The target is a phage tail assembly protein.

Target sequence: MTTKKLPDYLKLNEQTGHIDITLARPLNVDGANVTVLRMREPTVADQEVAVDAAGSDASREIAMFANLCEVSPDQIRKMALRDYKRLQEAFVNFTI

Starting binder, an 85-residue minibinder: MITEEDRREEREIRRDLREIERKVREGKIKTKEELREEIRKLILEYGEFLVGAAISGEEEAEKFLADISKIIRRLERLVEEQKRQ

All the structures are computed models, and each verdict on binding comes from how good the interface was predicted to be, not from a laboratory measurement.

The first mutant, L44M in the binder's helix 2, ranked about level with the starting design, so the baseline did not change. L44 had rested against the target's E89, and M44 did the same. Both side chains are flexible and nonpolar, of similar size, which probably explains why the swap was neutral.

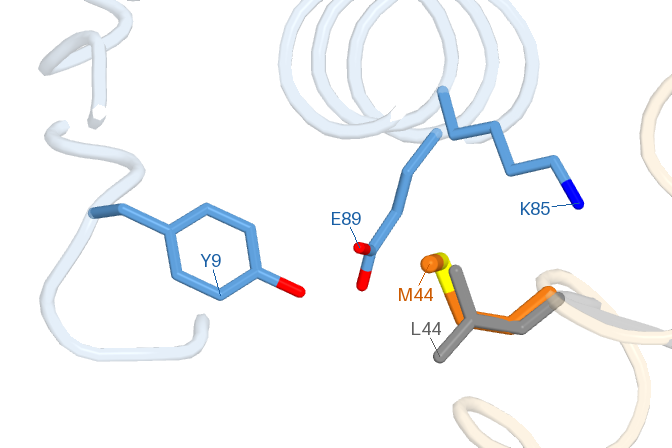
Close-up of L44M near target residues Y9, K85 and E89, with the old side chain in gray, the new one in orange and the target in blue. Dashes in these pictures mark polar contacts in a single prediction; the description keeps to bonds found in a majority of the models.

I43Q, one position back in helix 2, ranked worse than the baseline, which stayed as it was. I43 had been in contact with the target's E89, V92 and I96. The model gave no dependable placement for Q43, so its new contacts cannot be read. A likely reason for the loss is that a polar amide is a poor replacement for a greasy side chain beside V92 and I96.

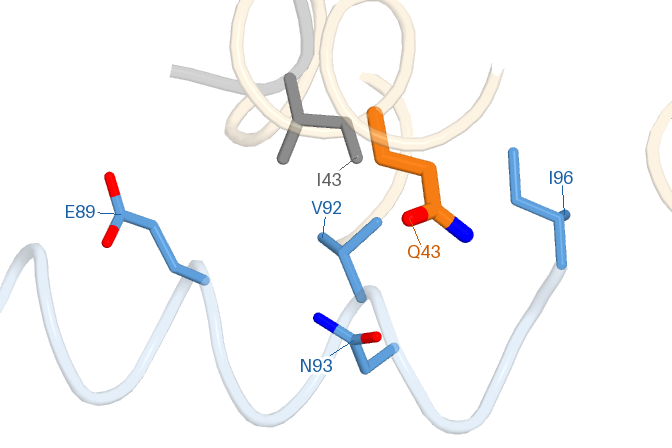
Close-up of I43Q with target residues E89, V92, N93 and I96.

R40K kept the positive charge in the middle of helix 2, but it was predicted to weaken binding, and R40 was retained. The arginine had lain against the target's P7 and E89. The lysine lost P7 and made only slight contact with Y9 and E89. Charge alone, it seems, did not make up for the contact surface that arginine provided.

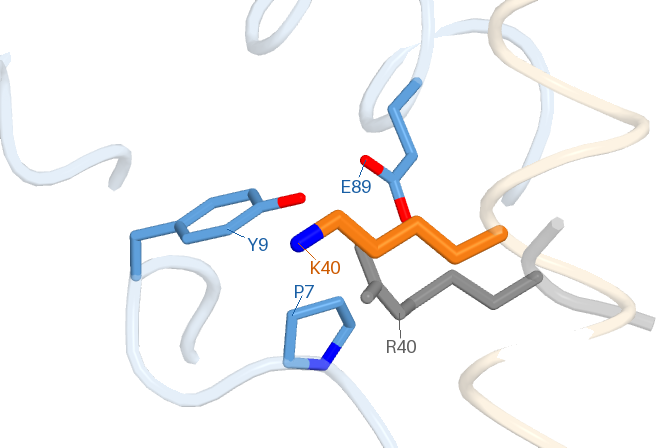
Close-up of R40K with target residues P7, Y9 and E89.

R36K made the same kind of exchange one helical turn earlier, and the modelled interaction was essentially unchanged; the baseline stood. R36 had contacted the target's K5, whereas K36 only grazed T3, K4 and K5. Elsewhere, the side chain of the binder's R73 gained a hydrogen bond to the backbone of the target's I96. Both residues at 36 bring a positive charge towards target lysines, which may be why neither had an advantage.

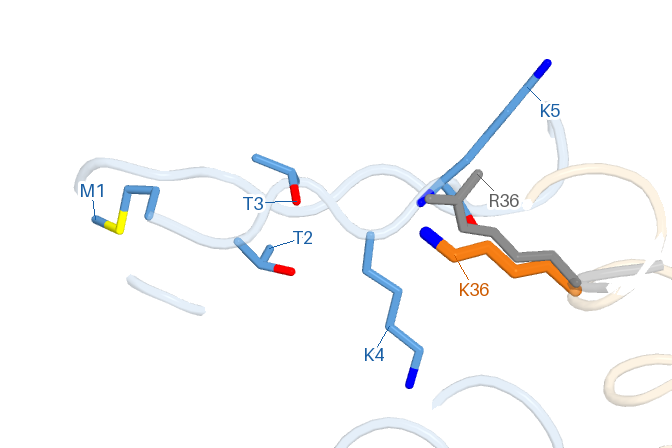
Close-up of R36K with target residues M1, T2, T3, K4 and K5.

The mutant R40A/L50Q/I55S/E76G ranked far worse than the baseline and was dropped. It removed contacts at four places: R40 with the target's P7 and E89, L50 with V92, I55 with E61, M64 and F91, and E76 with T2. None of the replacements had a trustworthy position in the model. Losing nonpolar surface at 50 and 55 probably hurt, but the combination cannot show how much each edit cost.

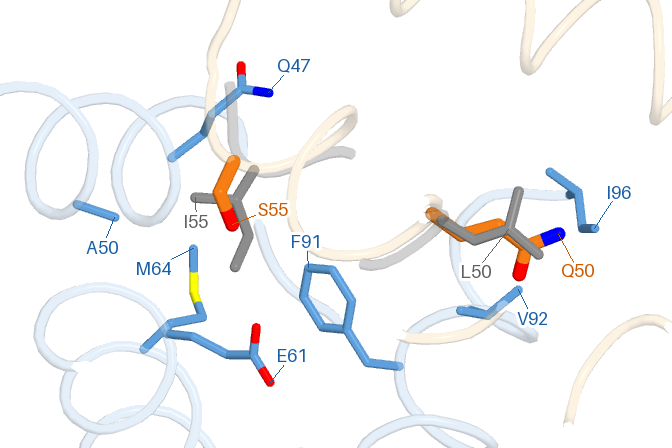
Close-up of I55S and L50Q, laid onto the earlier design's pose, with target residues Q47, A50, E61, M64, F91, V92 and I96.

I55S, now tested alone, ranked worse than the same baseline, which was kept. I55 had filled a site formed by the target's E61, M64 and F91, and the model could not place S55 there with confidence. Serine is small and polar, so it probably leaves the nonpolar part of this site poorly filled. The edit was harmful by itself, though the four-edit mutant had fallen further.

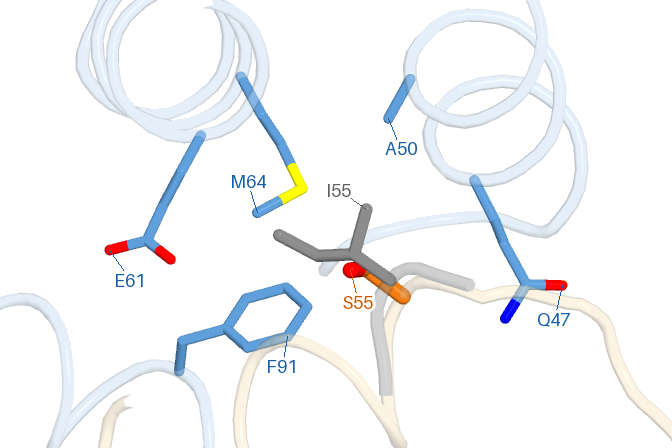
Close-up of I55S with target residues Q47, A50, E61, M64 and F91.

R36H returned to the start of the helix 2 contact surface and ranked better than the baseline, so H36 was carried forward. Like the arginine, the histidine touched the target's K5. R73 again gained its hydrogen bond to the backbone of I96, but that bond had also appeared with R36K, which brought no improvement, so it does not explain the gain on its own. Histidine is usually mostly uncharged near neutral pH, and may therefore sit more easily beside lysines than arginine does.

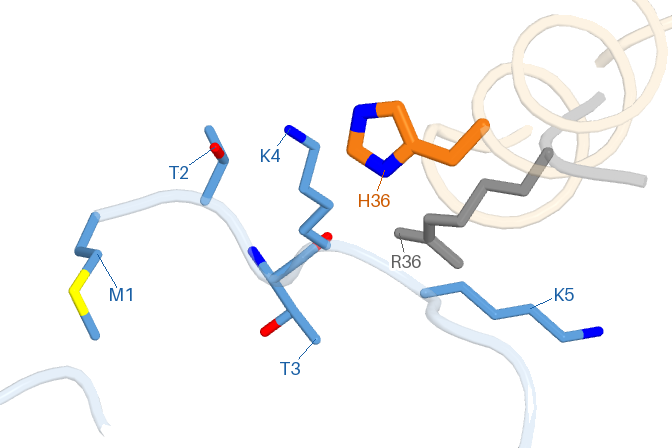
Close-up of R36H with target residues M1, T2, T3, K4 and K5.

E37I/E48R/A54G/S56Q, built on the H36 baseline, was predicted to weaken binding greatly and was not kept. Of the four original residues, A54 was the most engaged: its backbone formed a hydrogen bond to the target's Q47, and its side chain met F91 and T95. E48 and S56 had only slight contact with Q88 and V51, and E37 had no steady contact. No new residue was placed reliably. Glycine tends to loosen helices, so A54G is a plausible contributor, but the edits were never separated.

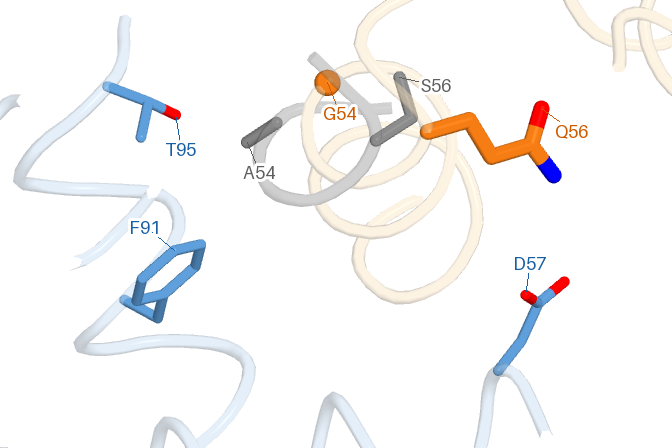
Close-up of A54G and S56Q, laid onto the earlier design's pose, with target residues D57, F91 and T95.

E62L, in helix 3, ranked far worse than the baseline, and E62 stayed. In that baseline E62 formed a hydrogen bond to the target's Q47; L62 had no steady contact with the target. Leucine's side chain cannot hydrogen bond, so the lost polar link is a reasonable explanation for at least part of the drop.

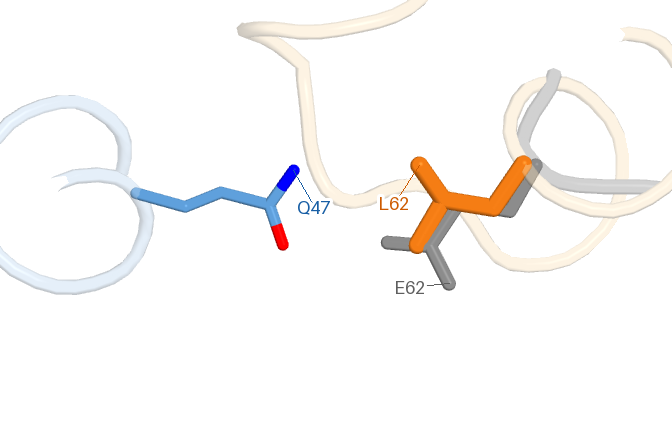
Close-up of E62L with target residue Q47.

R40Q ranked far better than the baseline and became the new one. R40 had touched the target's P7, hydrogen bonded to Y9 and formed a salt bridge with E89. Q40 gave up the last two, kept P7 and gained a hydrogen bond to N93. Nearby, the binder's E37 now reached the target's K5, and L44 reached K85. An uncharged polar side chain may suit this site better because target lysines lie close by, even though a salt bridge was lost.

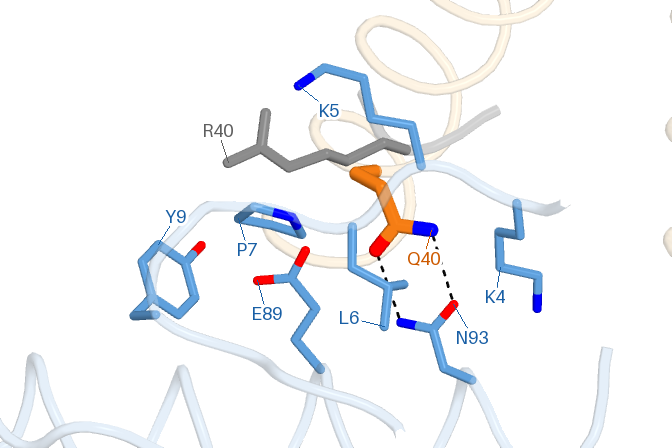
Close-up of R40Q with target residues K4, K5, L6, P7, Y9, E89 and N93.

Q40F, tested on that new baseline, ranked far worse, and Q40 was kept. The glutamine's contact with the target's P7 and its hydrogen bond to N93 were both at stake, and the model offered no reliable position for F40. Phenylalanine is bulky and its side chain cannot hydrogen bond, so it probably cannot replace what glutamine does here.

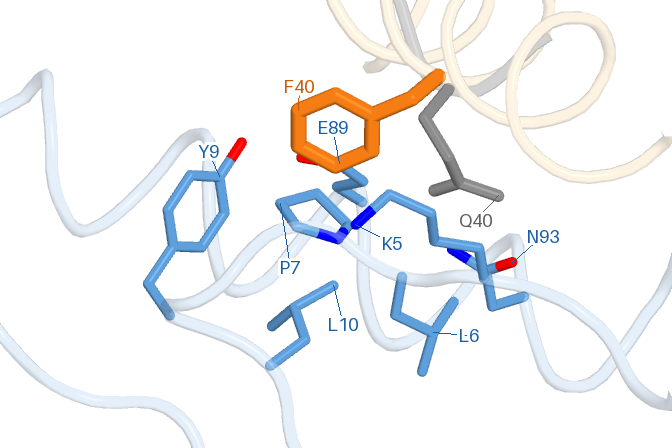
Close-up of Q40F, laid onto the earlier design's pose, with target residues K5, L6, P7, Y9, L10, E89 and N93.

E33D/L44Q/L50F/I55L, all in helix 2, ranked better than the baseline, and all four edits were carried forward. D33 kept the acidic contact with the target's K5. Q44 kept E89 but lost K85. F50 held V92 and added I96, while L55 kept E61 and M64 but gave up F91. Q40 also gained contact with L6, whereas A54 lost T95 and the binder's L65 lost I96. The larger aromatic surface at 50 may have helped, but the gain belongs to the set, not to any one edit.

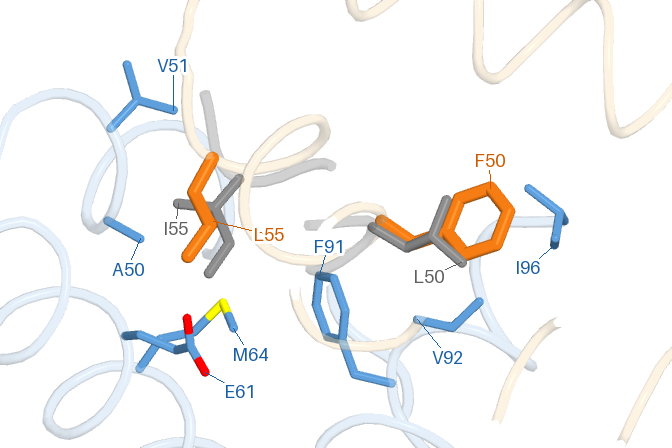
Close-up of I55L and L50F with target residues A50, V51, E61, M64, F91, V92 and I96.

H36N made little difference to the predicted binding, so the baseline kept its histidine. H36 had touched the target's K4 and K5, and its side chain had hydrogen bonded to the backbone of K5. N36 made only light contact with T3 and K5. The lost contacts would suggest a penalty that the prediction did not show; perhaps being uncharged matters more here than close contact.

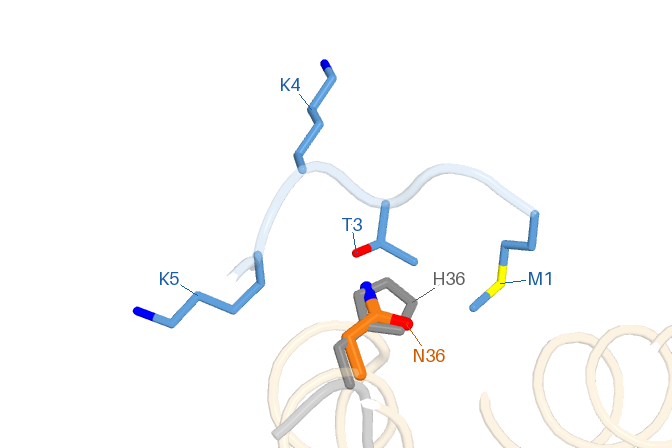
Close-up of H36N with target residues M1, T3, K4 and K5.

K32R/Q44D/G47A/L55F ranked worse than the baseline, which remained in place. Several contacts actually grew: R32 met the target's T2, D44 formed a salt bridge with K85, and F55 recovered F91 while keeping E61 and M64. A47, like G47, made only slight contact. Against this, D44 placed a negative charge close to E89, and the binder's V51 lost F65 and F91. Either could have contributed, but the combined test cannot say which mattered.

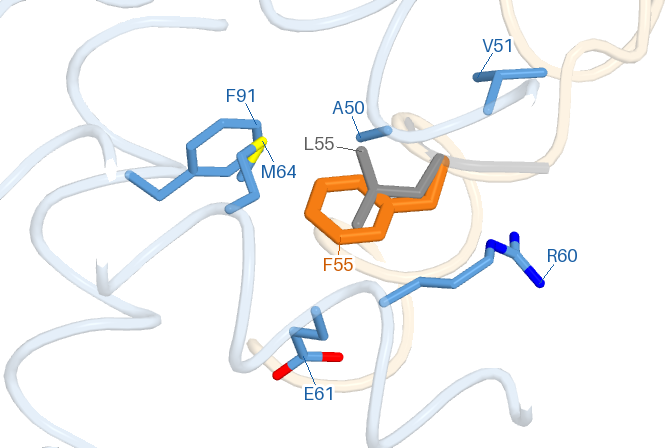
Close-up of L55F with target residues A50, V51, R60, E61, M64 and F91.

H36R/Q40R/Q44L/E48R ranked far worse than the baseline and was set aside. R36 only skimmed the target's K4 and K5. R40 regained E89 and Y9 but lost L6 and the hydrogen bond to N93. L44 still met E89, and R48 made faint contact with E61 and Q88. Around them, E37 lost K5, I43 lost E89 and the binder's I72 lost I96, although A54 gained T95 and L55 gained F91. Extra positive charge near the target's lysines is a likely burden, though the edits were not separated.

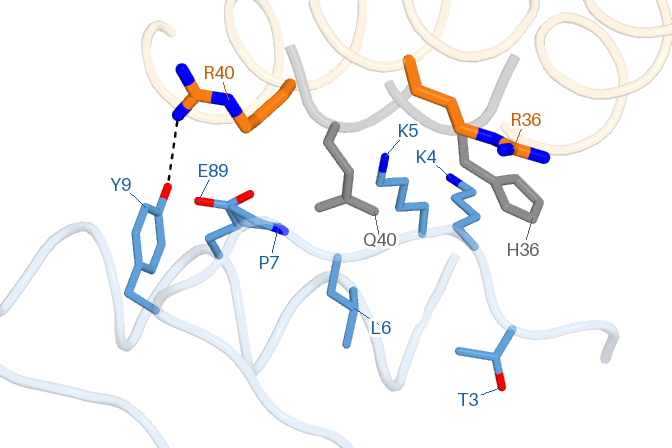
Close-up of Q40R and H36R with target residues T3, K4, K5, L6, P7, Y9 and E89.

I43L/E48T/L55M/E62S was also predicted to bind far more weakly than the baseline, which was retained. L43 kept only V92, losing E89 and I96. T48 gained a hydrogen bond to Q88, and M55 extended its contacts to R60 and F91. Neither E62 in this baseline nor S62 had steady contact. Elsewhere, Q40 lost L6, while I72 and R73 lost their links to I96. Weaker contact around I96 fits the decline, but the listed contacts do not fully explain its size.

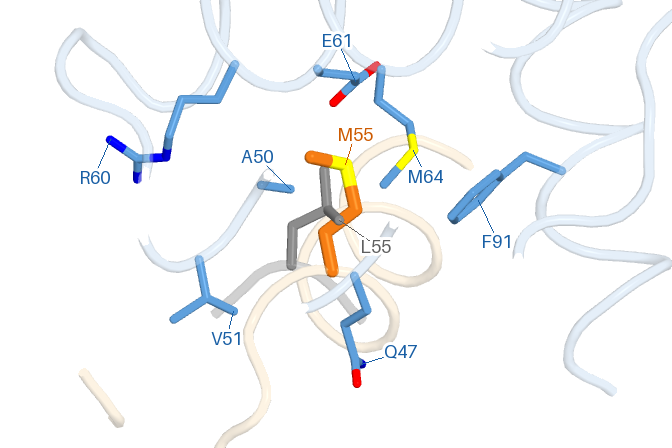
Close-up of L55M with target residues Q47, A50, V51, R60, E61, M64 and F91.

M1S, in the loop at the binder's start, left the ranking about where it was, and the baseline was unchanged. Neither M1 nor S1 had steady contact with the target, which is probably why the swap mattered so little.

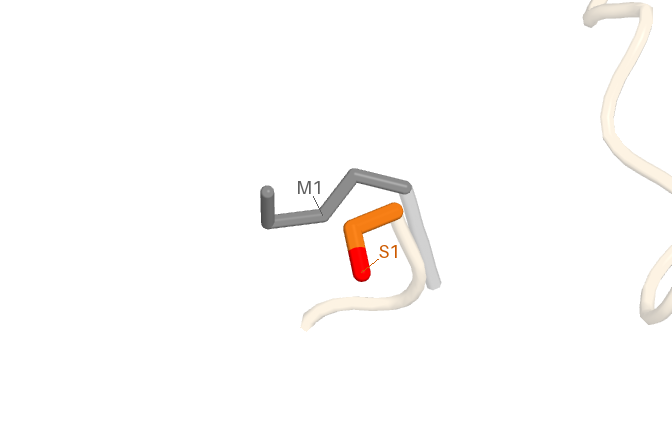
Close-up of M1S, with no target residue near enough to be drawn.

The best design overall was therefore the baseline set by E33D/L44Q/L50F/I55L, which also carries R36H and R40Q and ranked far better than the starting binder: MITEEDRREEREIRRDLREIERKVREGKIKTKDELHEEIQKLIQEYGEFFVGAALSGEEEAEKFLADISKIIRRLERLVEEQKRQ

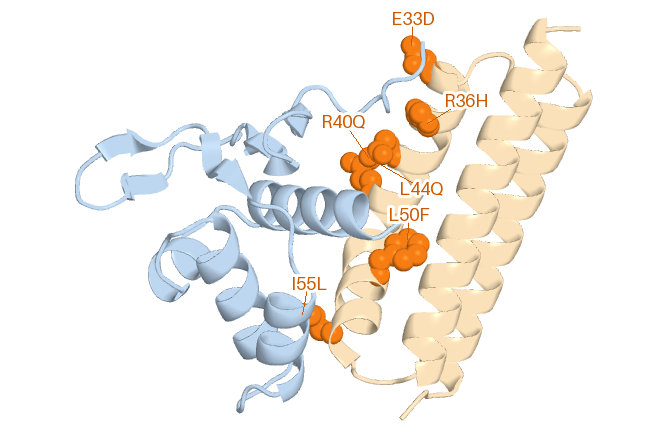
The whole complex of the best design, with the target in pale blue, the binder in pale orange and the side chains that differ from the start as orange spheres.

For this target, the predictions favor a binder whose helix 2 carries most of the interface, with helix 3 supporting it at I96. Position 40 gives the clearest lesson: it wants glutamine, a neutral polar residue that can meet P7 and hydrogen bond to N93. Lysine ranked below arginine there, and phenylalanine far below glutamine. Position 36, beside K4 and K5, favors histidine over arginine, with asparagine about as good as histidine. Acidic residues at 33 and 37 can face K5.

Farther along, the surface around V92, I96, M64 and F91 calls for nonpolar side chains. Isoleucine suits 43, where glutamine was worse. Phenylalanine at 50 and leucine at 55 belong to the best design, but their separate effects are unknown; at 55, only the harm from serine was isolated. Position 44 is more tolerant, accepting leucine or methionine alike in the starting design and glutamine in the best one. Keeping A54 is prudent, since its backbone bonds to Q47, though its replacement was tested only in company. E62 deserves similar care: losing it was costly before the later edits, even though it makes no steady contact in the best design.

The main things to avoid are added positive charge near K4 and K5, polar replacements at the nonpolar sites, and judging an edit by its number of contacts alone. Arginine at 40 had a salt bridge, and glutamine was still predicted to be far better.